Interviewer: The target is an archaeal HEPN domain-containing protein: MREEVSNWWKQALRDLESAKNALRYKDYYVSSFLSQQAVEKALKALYIEKYDELLRIHDIVFFAKKVGLPDDLIAACKRLNPVYAETRYPDASGKLPAYEYSKDDATNDLKDAEKVLTWIEKKT

The starting antibody Fv, numbered sequentially along each chain, is: VH: EVQLVESGGGLVQPGGSLRLSCAASGFDLEFDAMSWVRQAPGKGLEWVANILIDGSLTYYLDSLKGRFTISRDNAKNSLYLQMNSLRAEDTAVYYCARGLVMIPDYSNPWGQGTLVTVSS VL: DIQMTQSPSSLSASVGDRVTITCRASQGIFILVAWYQQKPGKAPKLLLYATDNLQSGVPSRFSGSGSGTDFTLTISSLQPEDFATYYCQQLNLGSRTFGQGTKVEIK

Computed backbone of the complex, before any changes:
């Protein structure tokens, strides 16, 4: 049980570091995707810790509310929530994710991920 | 290639102030969390402060809170530590270091350090 | 601050011995640790990160384990170059406190 929670947390930290590297190399949509993934995995780690259950969903706002994030961090999760689908598929107009994310988008998503992960870390 | 160089240390009297600098080269400091660590002569390692990519997210050893301020200037690729109200127990070599290391190919260099001596 | 308590503070051992150093965090489920080796007059050298990941260039006789609050550095067969002081450090995004150190001396 504790090993499972630790493994989810380790993977969240790994994704956060990979998001930083993607930003460094100007792969902005990849950086945003990994920022969202870091938050999702960190929230799942805390959710498993609290409720002893793994849910196979990607709705990070659901997890954020369940584990009791404060309102400003729920807002960060709301900004990150659509990133999972948006970075994986072209939109209806055929636009590619690789061209739709800016440095500012990726930087803001990474900062949101840092804030959420540091809060989760402090609650344990 | 990757290098951190600390500066700004020296002799200062109790109650005085110093500003330490850390110049990064070979990588962009902008994309890393950064830390200050110190070691008093003949003593162990002591973490001082951390600053995240969001420069407003700062963390300090509790006993140093209010006296020390970590900051970054990404345009100058530099990290800073402002030290106020210095005490004899602040005498140490001060190092800057990159943040959390989770990726195997990512090294976490330490600088050579800068000596701060607080003595009357 | 999360306190990291190392045990023992010092030990004497012979070449070939298995050496175990422990580090206990005062709180936290999400605590991961790094382990450092420091020889007199030298900068600390990273041995392990994220509890059990071996840094590049570090011999495989070094290993780490632990979860929650209890962490261990193990040297499976002590070598002459392993006489040094060892530190644990908690790896948090925020605070990153060190243990007090463990000095390993030759018997």
């Amino acid at each position: 049980m504790r090993e499972e929670v630790s493994n989810w947390w380790k993977q969240a930290l790994r994704d956060l570091e990979s998001a930083k590297n993607a930003l460094r190399y100007k792969d902005y949509y990849v950086s945003s995707f990994l920022s969202q993934q870091a938050v999702e995995k960190a929230l799942k780690a805390l959710y498993i810790e609290k409720y002893d259950e793994l849910l196979r969903i990607h709705d990070i706002v659901f997890f954020a509310k369940k584990v009791g994030l404060p309102d400003d961090l729920i807002a960060a999760c709301k900004r990150l929530n659509p990133v999972y689908a948006e970075t994986r598929y072209p939109d209806a107009s055929g636009k590619l994710p690789a061209y739709e994310y800016s440095k500012d988008d990726a930087t803001n998503d990474l900062k949101d991920a840092e804030k959420v992960l540091t809060w989760i870390e402090k609650k344990t | 290639e990757v290098q951190l160089v600390e500066s700004g240390g020296g002799l200062v009297q109790p109650g005085g102030s110093l500003r330490l600098s850390c110049a990064a080269s070979g990588f962009d400091l902008e994309f890393d969390a950064m830390s200050w660590v110190r070691q008093a002569p003949g003593k162990g390692l002591e973490w001082v402060a951390n600053i995240l990519i969001d420069g407003s997210l700062t963390y300090y050893l509790d006993s140093l809170k209010g006296r020390f301020t970590i900051s970054r200037d990404n345009a100058k690729n530099s990290l800073y530590l402002q030290m106020n109200s210095l005490r004899a127990e602040d005498t140490a070599v001060y190092y800057c270091a990159r943040g959390l290391v989770m990726i195997p190919d990512y090294s976490n260099p330490w600088g050579q350090g800068t000596l701060v001596t607080v003595s009357s | 601050d999360i306190q990291m308590t190392q045990s023992p503070s010092s030990l004497s051992a012979s070449v070939g011995d298995r050496v175990t150093i422990t580090c206990r965090a005062s709180q936290g489920i999400f605590i991961l640790v790094a382990w450092y080796q420091q020889k007199p007059g030298k900068a600390p050298k990273l041995l392990l990160y994220a509890t059990d990941n071996l840094q590049s260039g570090v011999p495989s006789r070094f290993s780490g384990s632990g979860s929650g609050t209890d962490f261990t550095l193990t040297i499976s067969s002590l070598q002459p170059e392993d006489f040094a002081t060892y530190y644990c450090q908690q790896l948090n995004l925020g605070s990153r406190t060190f243990g007090q150190g463990t000095k390993v001396e030759i018997k």

Designer: Everything said here about structure and binding comes from computed predictions rather than measurements.

Interviewer: Weaker or stronger: the binder with heavy-chain L100E?

Designer: Stronger, by prediction, so it becomes the running best. In CDR-H3, leucine packs against target L13. Glutamate instead lies against target E17 and K20, forming a salt bridge with K20 that plausibly outweighs the like charge of E17. Heavy-chain D28 and V101 also gain backbone hydrogen bonds to target R24 and E17, respectively.

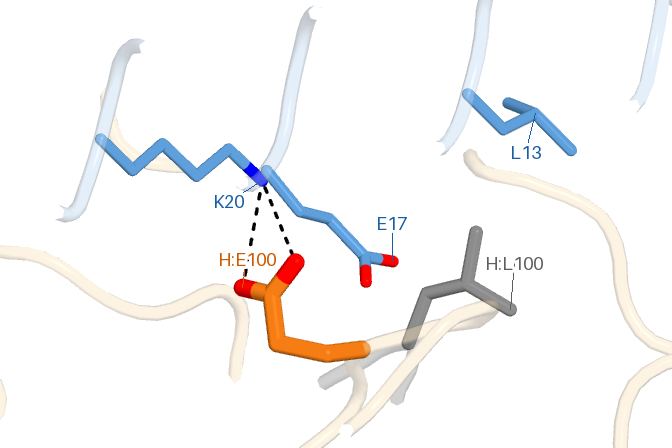
Heavy-chain L100E beside target L13, E17 and K20, with the old side chain gray, the new one orange and target residues blue. Each close-up shows one of several predicted models, with close polar atoms joined by dashes; the description keeps to bonds found in a majority of the models.

Interviewer: Suppose heavy-chain I53T is introduced. What happens to binding?

Designer: Probably little change, so the running best stays. This CDR-H2 residue keeps its backbone hydrogen bond to target E114 and trades packing on target K20 for another hydrogen bond to E114. Heavy-chain D54 loses its salt bridge with target K115. The gain and losses may cancel.

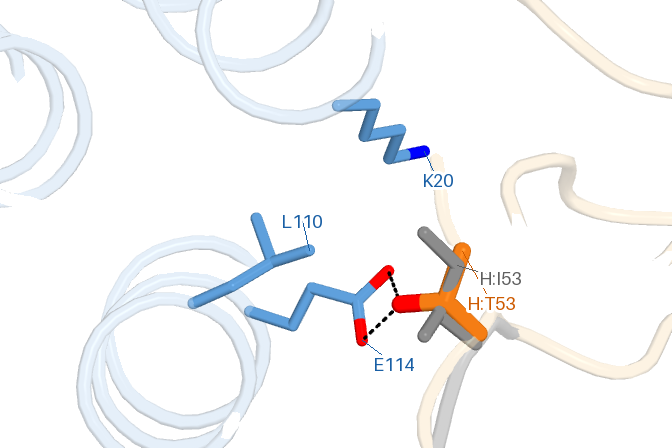
Heavy-chain I53T with target K20, L110 and E114.

Interviewer: Is the binder worse than the running best after light-chain L32N?

Designer: Yes, it is predicted to bind far worse. The CDR-L1 leucine rests on target K10, whereas asparagine hydrogen-bonds to target E121. Light-chain I29 and F30 lose packing on target E49 and A45, suggesting that the polar replacement unsettles the loop.

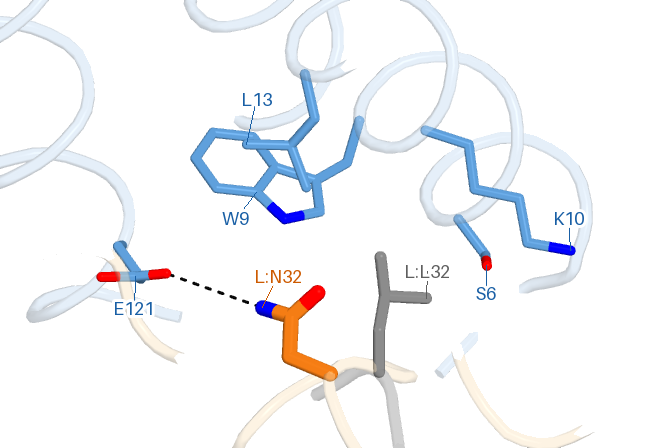
Light-chain L32N with target S6, W9, K10, L13 and E121.

Interviewer: Weaker or stronger with light-chain F30L?

Designer: Neither, in the predictions, and we keep phenylalanine. Its ring reaches from CDR-L1 to target V5, W9, A45 and I120. Leucine touches W9 and T124, so a smaller hydrophobic side chain apparently suffices.

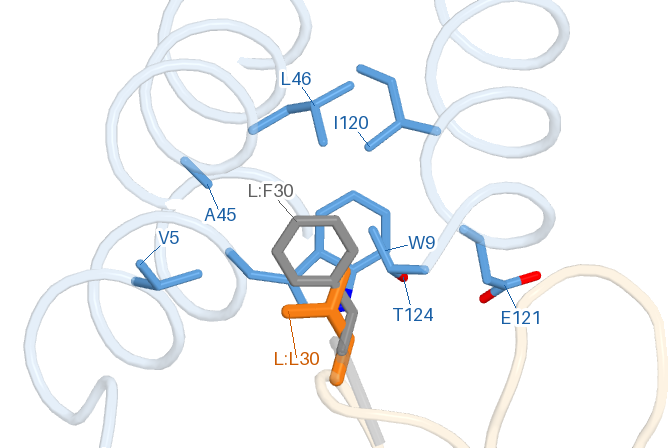
Light-chain F30L among target V5, W9, A45, I120 and T124.

Interviewer: What if heavy-chain D54K is introduced?

Designer: Binding would probably weaken greatly. The CDR-H2 aspartate packs on target K111, forms a salt bridge with K115 and makes a backbone hydrogen bond to E114. The mutant has no reliable placement, but a positive charge between two target lysines is likely to be repelled.

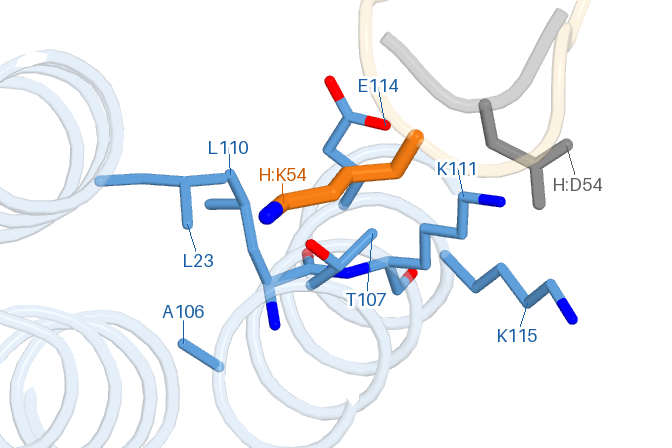
Heavy-chain D54K, laid onto the earlier design's pose, near target K111, E114 and K115.

Interviewer: Does light-chain G28D make a worse binder than the running best?

Designer: Yes, predicted binding is worse. The CDR-L1 glycine only grazes target T124, and aspartate finds no lasting partner. Light-chain L32 gains packing on target L13, but light-chain F30 loses target A45 and heavy-chain Y59 loses target T118. Glycine's flexibility may matter, though the local contacts don't settle it.

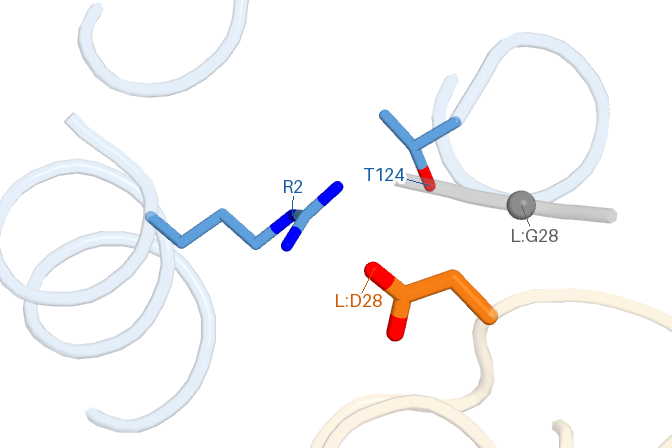
Light-chain G28D near target R2 and T124.

Interviewer: Weaker or stronger with heavy-chain L52V plus light-chain D52N and L93I?

Designer: Much weaker, by prediction, with no dependable binding arrangement. In the running best, heavy-chain L52 packs on target E114 and light-chain D52 forms a salt bridge with target K10. Light-chain L93, in CDR-L3, nestles against target L13, L16, L117, T118 and E121. The mutant removes a charge and reshapes two hydrophobic side chains at once, so no single change can be blamed.

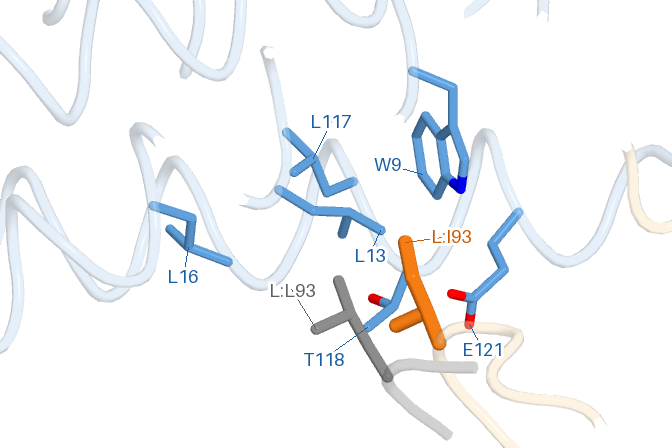
Light-chain L93I, laid onto the earlier design's pose, among target L13, L16, L117, T118 and E121.

Interviewer: Suppose we take heavy-chain L52R. How does binding respond?

Designer: It would probably weaken. Arginine keeps this CDR-H2 position's packing on target E114 and adds a salt bridge to it, but brings positive charge close to target K20. Heavy-chain Y59 loses target T118, and light-chain I29 loses target E49. Repulsion and extra length may cost more than the bridge provides.

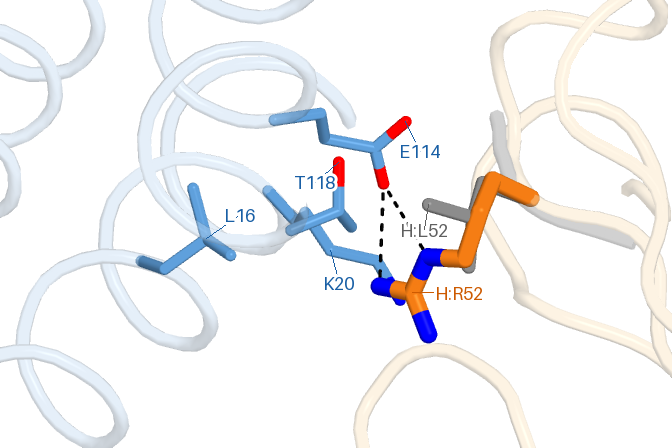
Heavy-chain L52R with target L16, K20, E114 and T118.

Interviewer: Is the binder worse after heavy-chain E30G, F31T and Y106M together?

Designer: Yes, far worse in the predictions. In CDR-H1, glycine forfeits the salt bridge to target K103, while threonine keeps phenylalanine's contact with target L23 but not R24. Position 106 has no stable target contact either way. Light-chain F30 gains contacts, but heavy-chain D28, L57 and Y59 lose some. A looser CDR-H1 grip is plausible, though the changes aren't separated.

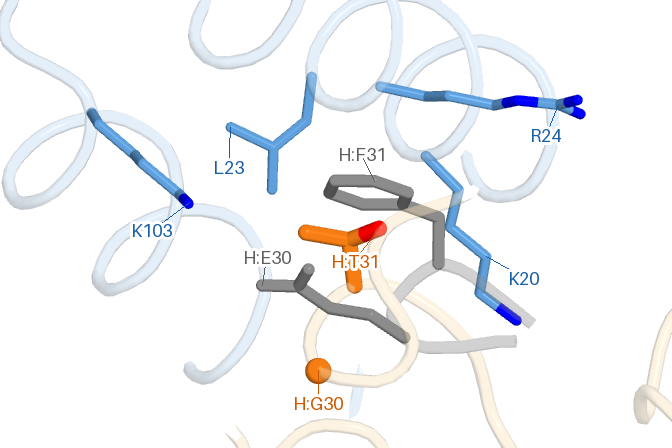
Heavy-chain F31T and E30G with target K20, L23, R24 and K103.

Interviewer: Weaker or stronger with heavy-chain L52I alone?

Designer: Far weaker, the predictions say. Leucine packs on target E114, but the isoleucine mutant cannot be placed with confidence. Isoleucine branches closer to the backbone, as valine does. Together with the arginine result, this suggests that the position needs leucine's particular shape.

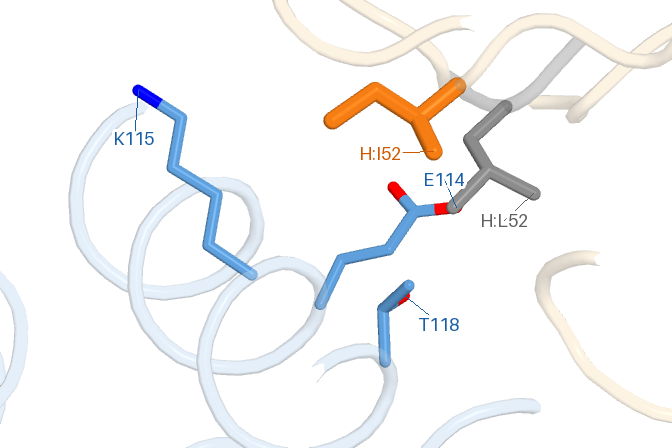
Heavy-chain L52I near target E114, K115 and T118.

Interviewer: What happens if heavy-chain V101I and I103G come in with light-chain I29N?

Designer: Binding would likely improve, and this becomes the running best. In CDR-H3, position 101 keeps its backbone hydrogen bond to target E17, position 103 loses its own, and E100 loses its salt bridge with target K20. In CDR-L1, isoleucine packs on target E49 and T124, while asparagine hydrogen-bonds to R2, E49 and the T124 backbone. A polar side chain seems suited to those partners, but its share of the gain isn't isolated.

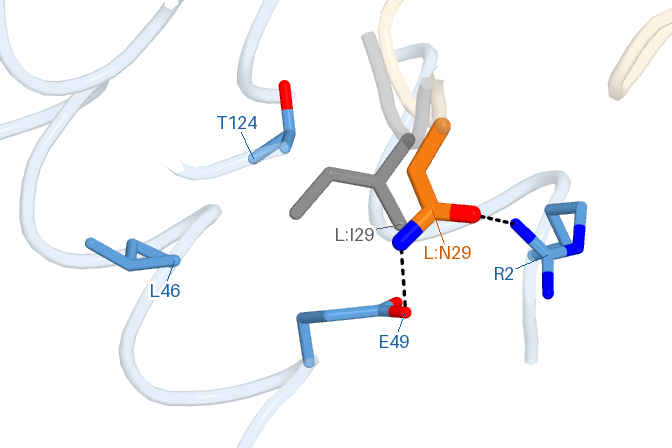
Light-chain I29N with target R2, L46, E49 and T124.

Interviewer: Is the binder worse than this running best after heavy-chain G103I?

Designer: No, it is predicted to bind about the same, so glycine stays. Glycine only brushes target E17. Restored isoleucine packs on target R14 and E17 and regains the backbone hydrogen bond, while light-chain F30 loses target I120. The previous gain therefore probably comes from one or both of the other changes.

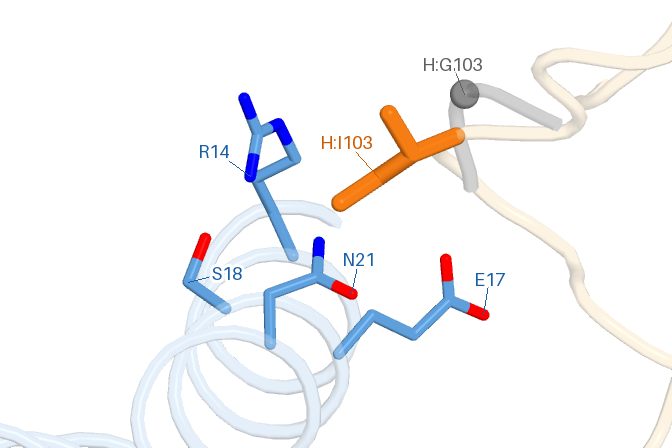
Heavy-chain G103I with target R14, E17, S18 and N21.

Interviewer: Weaker or stronger with heavy-chain I53A?

Designer: Much weaker, as modelled. Isoleucine packs on target K20 and bonds through its backbone to E114, while alanine holds no consistent contact. Heavy-chain E100 regains its salt bridge, but heavy-chain D28, E30 and D54 lose polar contacts with target R24, K103 and E114, respectively. Since threonine is tolerated, the loop may need a branched side chain larger than alanine here.

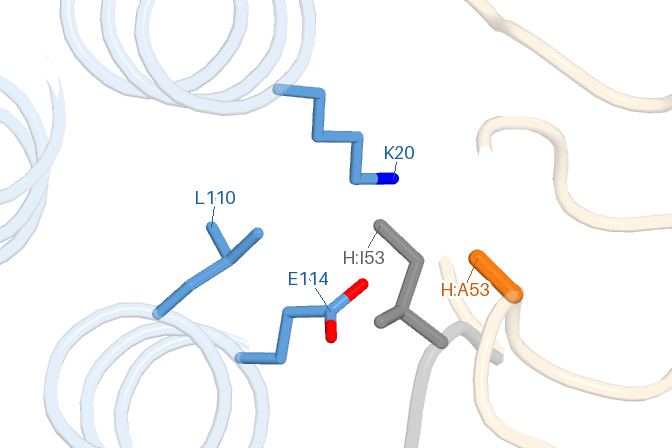
Heavy-chain I53A with target K20, L110 and E114.

Interviewer: Suppose heavy-chain A33L is introduced. What happens to binding?

Designer: It would likely improve, so we carry it forward. Both residues at this CDR-H1 position barely reach target K20. However, heavy-chain F31 gains packing on target K103 and heavy-chain E100 on target E17 and K20, while light-chain L93 loses packing on target E121. Leucine may help indirectly by bracing neighboring loops.

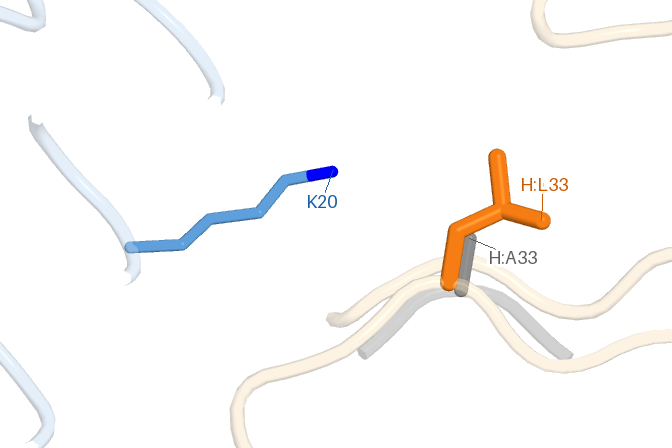
Heavy-chain A33L near target K20.

Interviewer: Which design is best overall?

Designer: That mutant, carrying heavy-chain A33L, L100E, V101I and I103G with light-chain I29N. It is predicted to bind far better than the start, with a confidently modelled interface: VH: EVQLVESGGGLVQPGGSLRLSCAASGFDLEFDLMSWVRQAPGKGLEWVANILIDGSLTYYLDSLKGRFTISRDNAKNSLYLQMNSLRAEDTAVYYCARGEIMGPDYSNPWGQGTLVTVSS VL: DIQMTQSPSSLSASVGDRVTITCRASQGNFILVAWYQQKPGKAPKLLLYATDNLQSGVPSRFSGSGSGTDFTLTISSLQPEDFATYYCQQLNLGSRTFGQGTKVEIK

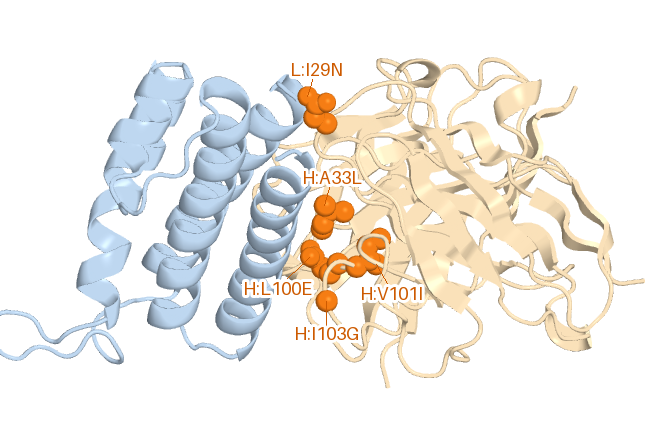
The final complex, with the target pale blue, the binder pale orange and side chains that differ from the start as orange spheres.

Interviewer: What does this target want from a binder?

Designer: The predictions favor acidic side chains facing the basic residues on its helices: heavy-chain E30, D32, D54 and E100 meet target K103, R24, K115 and K20, respectively, and light-chain D52 meets K10. They favor leucine at heavy-chain 33 and 52, and isoleucine or threonine at heavy-chain 53.

The light chain supplies hydrophobic packing through L32, L93 and phenylalanine or leucine at 30, with N29 hydrogen-bonding to target R2 and E49. Backbone hydrogen bonds from CDR-H3, CDR-H2 and CDR-L3 hold target E17, E114 and E121, respectively.

The predictions disfavor positive charge at heavy-chain 52 or 54, isoleucine at heavy-chain 52, alanine at heavy-chain 53, aspartate at light-chain 28 and asparagine at light-chain 32.